Nanobody substitutions against a carrier domain-containing protein

The target is a carrier domain-containing protein from Pseudomonadota.

Target sequence: MEIHEEVLSLLDEVLCLDGRALSFDADTPLLGSLTELDSMAVIAVIQEIETRFGIEVPDDEVDGSSFATVGTVVDFVRRLSHA

Starting nanobody, numbered sequentially along the chain: QVQLQESGGGLVQPGSSLRLSCAASGFISKRGNLHWVRQAPGKGPEWVSIIILLLGETNYATSVKGRFSISRDNPSKTLYLQMNSLRPEDSAVYYCARGSKYYGRSYSDVDNLDYRGQGTQVTVSS

Backbone model:
Amino acid sequence: MEIHEEVLSLLDEVLCLDGRALSFDADTPLLGSLTELDSMAVIAVIQEIETRFGIEVPDDEVDGSSFATVGTVVDFVRRLSHA
Amino acid sequence: QVQLQESGGGLVQPGSSLRLSCAASGFISKRGNLHWVRQAPGKGPEWVSIIILLLGETNYATSVKGRFSISRDNPSKTLYLQMNSLRPEDSAVYYCARGSKYYGRSYSDVDNLDYRGQGTQVTVSS
């Protein structure tokens, strides 16, 4: 599964969106626009990213701006996956 | 190891304000959360407030919402609780605590919080 598709699946499951996330695209706004994505939800998404992609997210890489859109989340995952 | 030490309590009249401090030393994750909990004599602990450090999001028990404000000064690592319009029922020993990185809506469960200090006494006397 591509990183983009995996991220959509992850968002859908963690935020309990009942399939809504599967229609998101890279420009879909998230933090500040999607009410289900609050601070605790962002923390849960990061934990799930670590689990699904087999990576460790250092605390100094944790930044709310990485969650502005689907595309920024995908870019975040790509960057940490190649580290 | 994280160390938490409460201060700022005292004896005040109803309607007064107090600001509690919690000095923290050691590492606290950006993904962490910090709490205030209070315990009145003869009662179990009551959750008061949370701050979630990543985005600064806060929440409060319904009994204090609108009167209390939690905040954190990141450079000094000091947690605060601003308590306004104090009432006799606010009298308690106040503790700060570290919460789990645990996902879910159970962050107000006082049994899952990590307490390290002696607390600070607040007494509101008419």

All structures and binding outcomes here are computational predictions, and none has been measured.

1. The first design carries I52V+K101N+Y107K. In the starting parent, I52 rests on target S39 and M40, Y107 meets M40, and K101 has no stable contact. The score is essentially unchanged, and the parent stays. The pose shifts, V52 only grazes S39, and K107 makes no lasting contact; gains elsewhere may offset the lost packing.

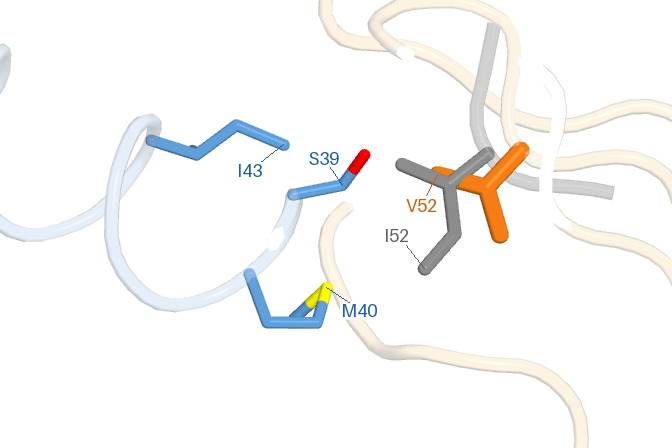
I52V beside target S39, M40 and I43, with the old side chain gray, the new one orange and target residues blue. In every panel, a dashed line is a polar contact in that particular model; the description keeps to bonds found in a majority of the models.

2. L55K+Y103M+G104A replaces a leucine lying against target L31 and S39, and two CDR3 residues that brush target M40. This design is a poorer predicted binder and is dropped. No reliable pose emerges, so a penalty for placing charge beside nonpolar L31 is only a conjecture.

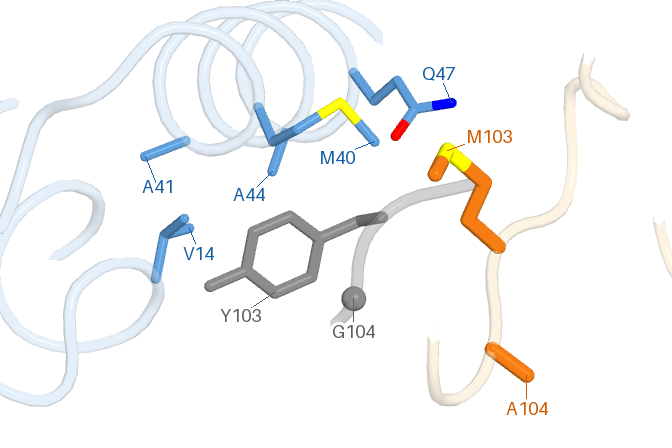
Y103M+G104A laid onto the parent's pose, near target M40, A44 and Q47.

3. L54I alters a CDR2 residue touching target V42 and V62. It is superior by the score and becomes the parent. I54 contacts target I43 and V62, suggesting that branching nearer the backbone suits this hydrophobic patch.

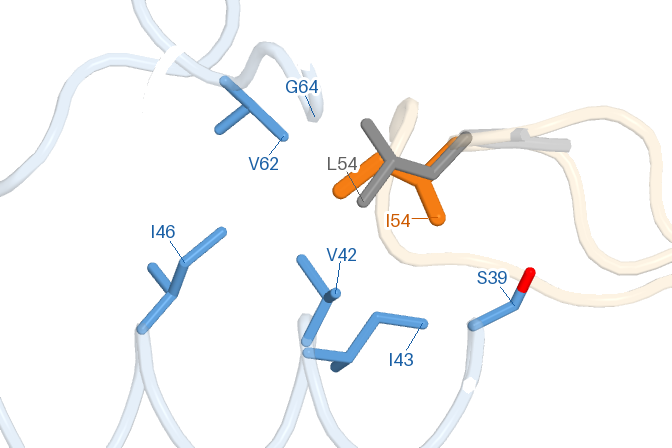
L54I among target V42, I43 and V62.

4. R31K+L55I+Y102I follows. Binder R31 forms a salt bridge with target E50, hydrogen-bonds to the V57 backbone and touches V62; L55 meets target L31 and S39, and Y102 meets M40. The design is far inferior by the score and is discarded. It cannot be placed with confidence. Losing arginine's multiple hydrogen-bond donors may matter, but no substitution is isolated.

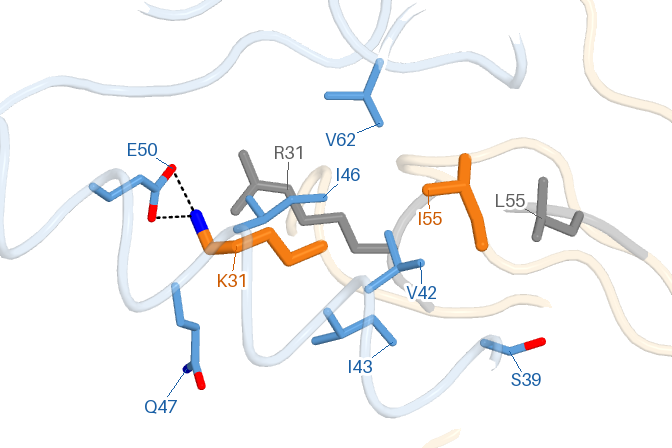
R31K+L55I with target S39, I43, E50 and V62.

5. In I52M+S100K, the outgoing isoleucine sits on target S39 and M40, while the serine has no stable contact. A better predicted binder results, and both substitutions are kept. M52 retains those partners, K100 stays free, and binder I54 adds target S39 and V42. Flexible methionine may let CDR2 settle closer, although added positive charge could also suit this acidic target.

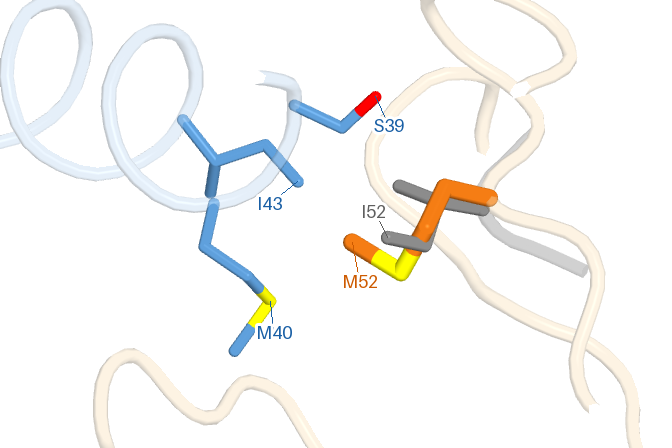
I52M beside target S39, M40 and I43.

6. Y102I+Y103E removes two tyrosines: Y102 grazes target M40, and Y103 lies on I43 and hydrogen-bonds to Q47. By the score the design is superior, and it is carried forward. I102 now packs against M40, E103 has no steady partner, and binder R105 gains a salt bridge to target D38. These gains may outweigh the loss of Y103's contacts.

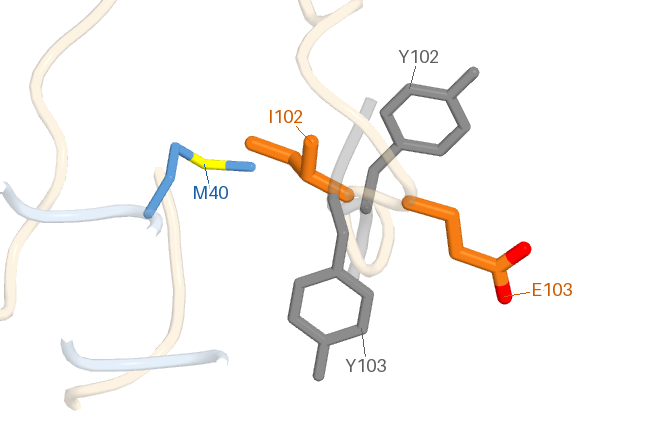
Y102I+Y103E near target M40, with the old binder laid onto the new pose.

7. F27N+S29H+M52I changes F27 and S29, which respectively pack against and hydrogen-bond to target D59, and M52, which covers target S39 and M40. It is a much poorer predicted binder, so the parent stays. N27 and H29 scarcely reach D59, whereas I52 keeps both partners. The loosened CDR1 hold is a plausible cause, though position 52 may contribute.

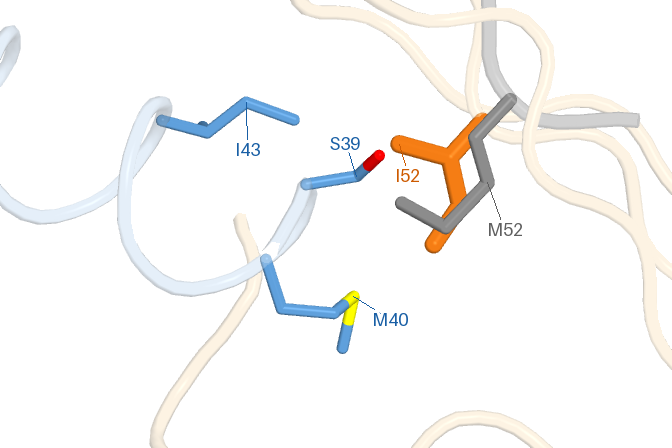
M52I beside target S39, M40 and I43.

8. V110P+L113F alters two CDR3 residues without stable target contacts. The design scores about level with the parent and is not adopted. Neither new residue engages the target, which probably explains the tolerance.

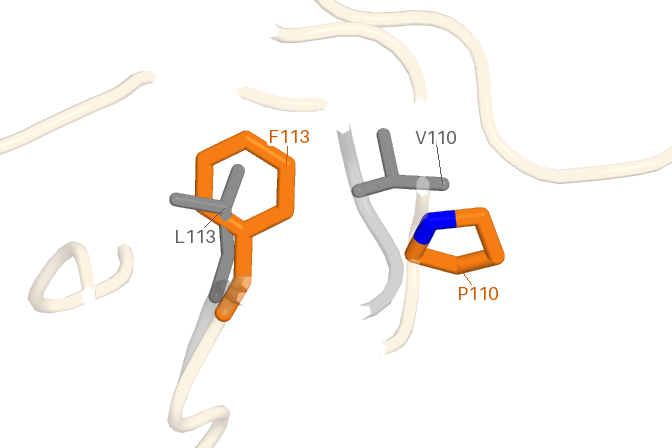
V110P+L113F, with no target residue close enough to draw.

9. M52F+K101L+R105H affects packing on target S39 and M40, a faint contact with Q47 and the salt bridge to D38, respectively. The result is a better predicted binder and the new parent. F52 keeps the same partners, L101 and H105 make no steady contact, and binder I102 leaves M40. These contacts do not explain the gain.

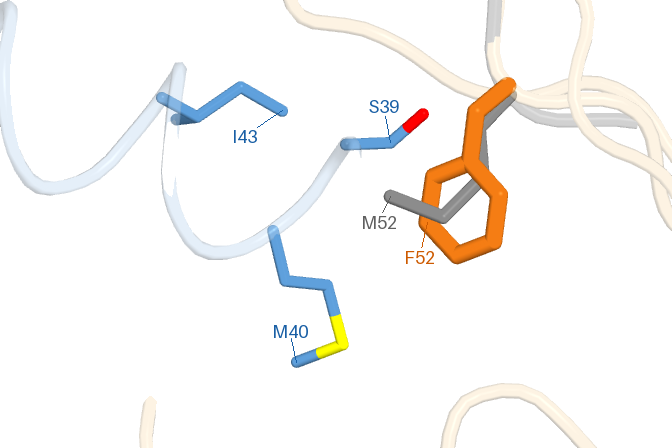
M52F beside target S39, M40 and I43.

10. K30F+I54V replaces K30, which touches target D59 and V62 and bonds to D59 through its backbone, and I54, which spans target S39, V42, I43 and V62. The design is greatly inferior by the score and is set aside. F30 lies on target V42, V62, D63 and G64, V54 loses I43 and V62, and binder R31 trades its E50 salt bridge for one with D59. The ring may crowd its neighbors out of place.

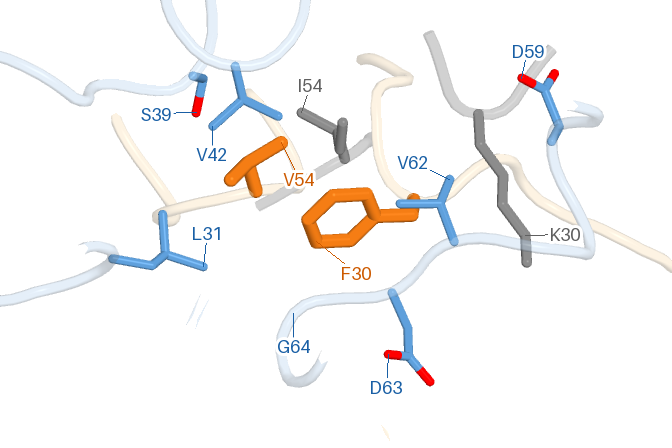
K30F+I54V among target V42, D59, V62 and D63.

11. F27K+K30F+I54Y changes the same two residues around target V62, together with F27, which rests on D59. Predicted binding is far poorer, and the parent is retained. There is no dependable pose to interpret, but two new rings may be too bulky for this patch.

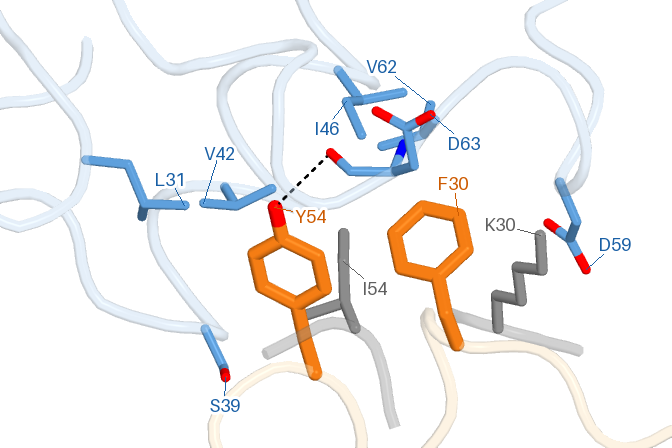
K30F+I54Y near target V42, I46, D59 and V62.

12. In S29T+N33G+E103P, only S29 starts with a stable contact, a hydrogen bond to target D59. This design is superior by the score and replaces the parent. T29 preserves the bond, and P103 settles on target I43, A44 and Q47. Binder L101 also reaches target M40, and K30 bonds to the V62 backbone. Compact, nonpolar proline probably suits this helix face better than glutamate, though its share is not isolated.

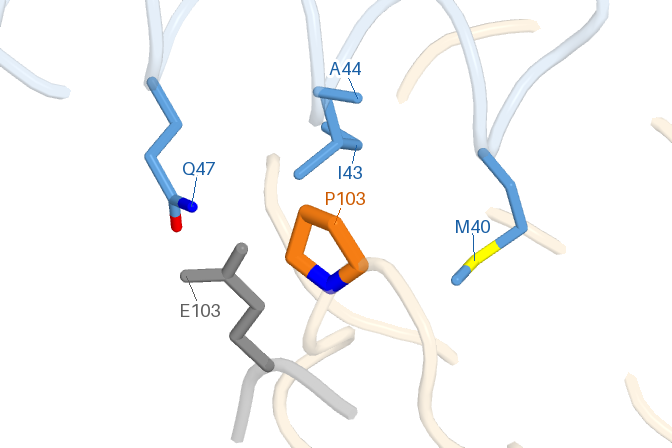
E103P near target I43, A44 and Q47, with the old binder laid onto the new pose.

13. K30V+P103W exchanges the lysine bonded to target D59 and V62 and the proline on I43, A44 and Q47. A much poorer predicted binder results and is rejected. V30 touches V62 but makes neither hydrogen bond, W103 swaps I43 for M40, and binder F27, I54 and L55 each lose a packing contact. Lost bonds and added bulk could both contribute.

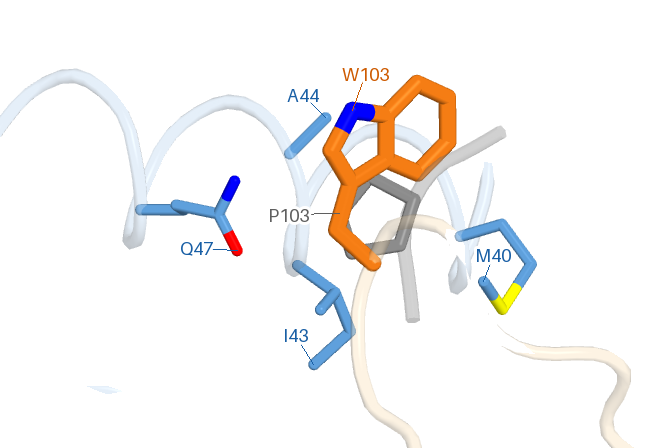
P103W beside target M40, I43, A44 and Q47.

14. T29K+R31K+L101F replaces T29, bonded to target D59; R31, which engages target I43, E50, V57 and V62; and L101, on target M40. By the score it is far inferior, and the parent stands. K29 only skims D59, while K31 keeps E50 and V62 but loses I43 and the V57 bond. F101 reaches I43 as binder P103 loses I43 and A44. Preserving the salt bridge appears insufficient to offset these losses.

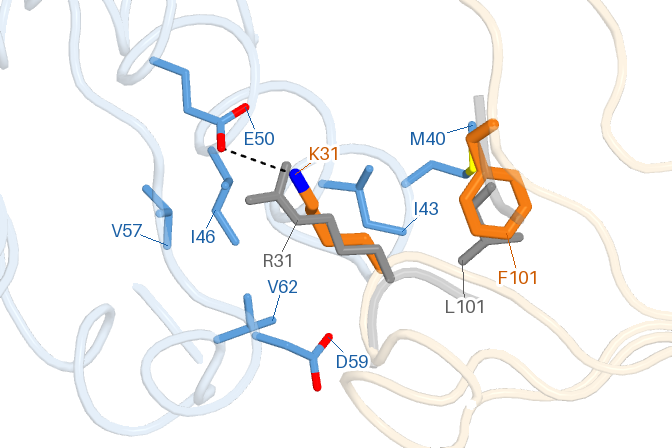
R31K+L101F with target M40, I43, E50 and V57.

15. F27W+R31T alters the ring on target D59 and the arginine linking target E50 and V57. The design is a far poorer predicted binder and is not kept. W27 still meets D59, but T31 retains only V62. Threonine, short and uncharged, probably cannot replace arginine's polar network.

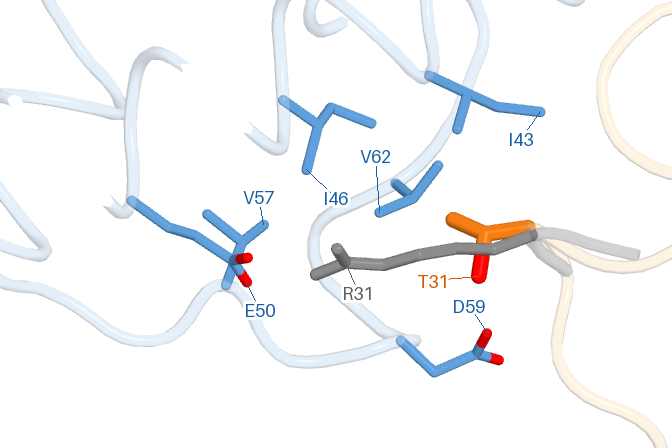
R31T among target I43, E50, V57 and V62.

16. F52M replaces the ring on target S39 and M40. The score is comparable, so the parent remains. M52 keeps S39 but not M40. This tolerance suggests that phenylalanine alone does not account for the gain in design 9.

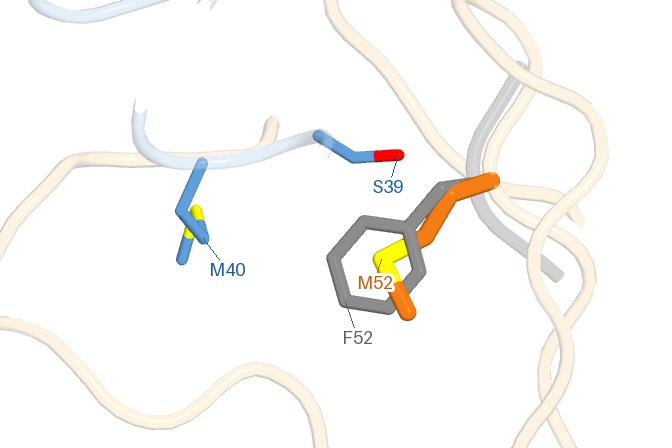
F52M beside target S39 and M40.

Design 12 is the best overall, with a confidently modelled interface and far better predicted binding than the start. It carries S29T+N33G+I52F+L54I+S100K+K101L+Y102I+Y103P+R105H.

Final sequence: QVQLQESGGGLVQPGSSLRLSCAASGFITKRGGLHWVRQAPGKGPEWVSIIFLILGETNYATSVKGRFSISRDNPSKTLYLQMNSLRPEDSAVYYCARGKLIPGHSYSDVDNLDYRGQGTQVTVSS

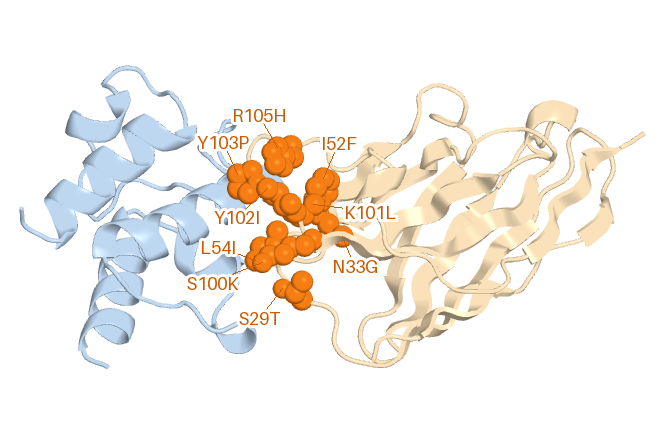
The final complex, with the target pale blue, the binder pale orange and side chains that differ from the start as orange spheres.

The predictions favor a binder that anchors CDR1 with polar bonds and packs CDR2 and CDR3 against the target helix running through S39, M40 and I43. In CDR1, they favor arginine at 31 to reach both target E50 and the V57 backbone, lysine at 30 for D59 and V62, and F27 with a small hydroxyl side chain at 29 for D59. In CDR2, isoleucine at 54, over target V42, I43 and V62, is the only individually isolated gain. Position 52 accepts phenylalanine or methionine, L55 covers target L31, and E57 hydrogen-bonds to target S39. In CDR3, the favored arrangement has compact proline at 103, with L101 and Y107 on target M40; a salt bridge to target D38 appears dispensable.

The predictions disfavor replacing binder R31, even with lysine, and placing hydrophobic residues at 30, large ones at 29, valine or tyrosine at 54, or lysine at 55. Each of these cautions rests on combined substitutions.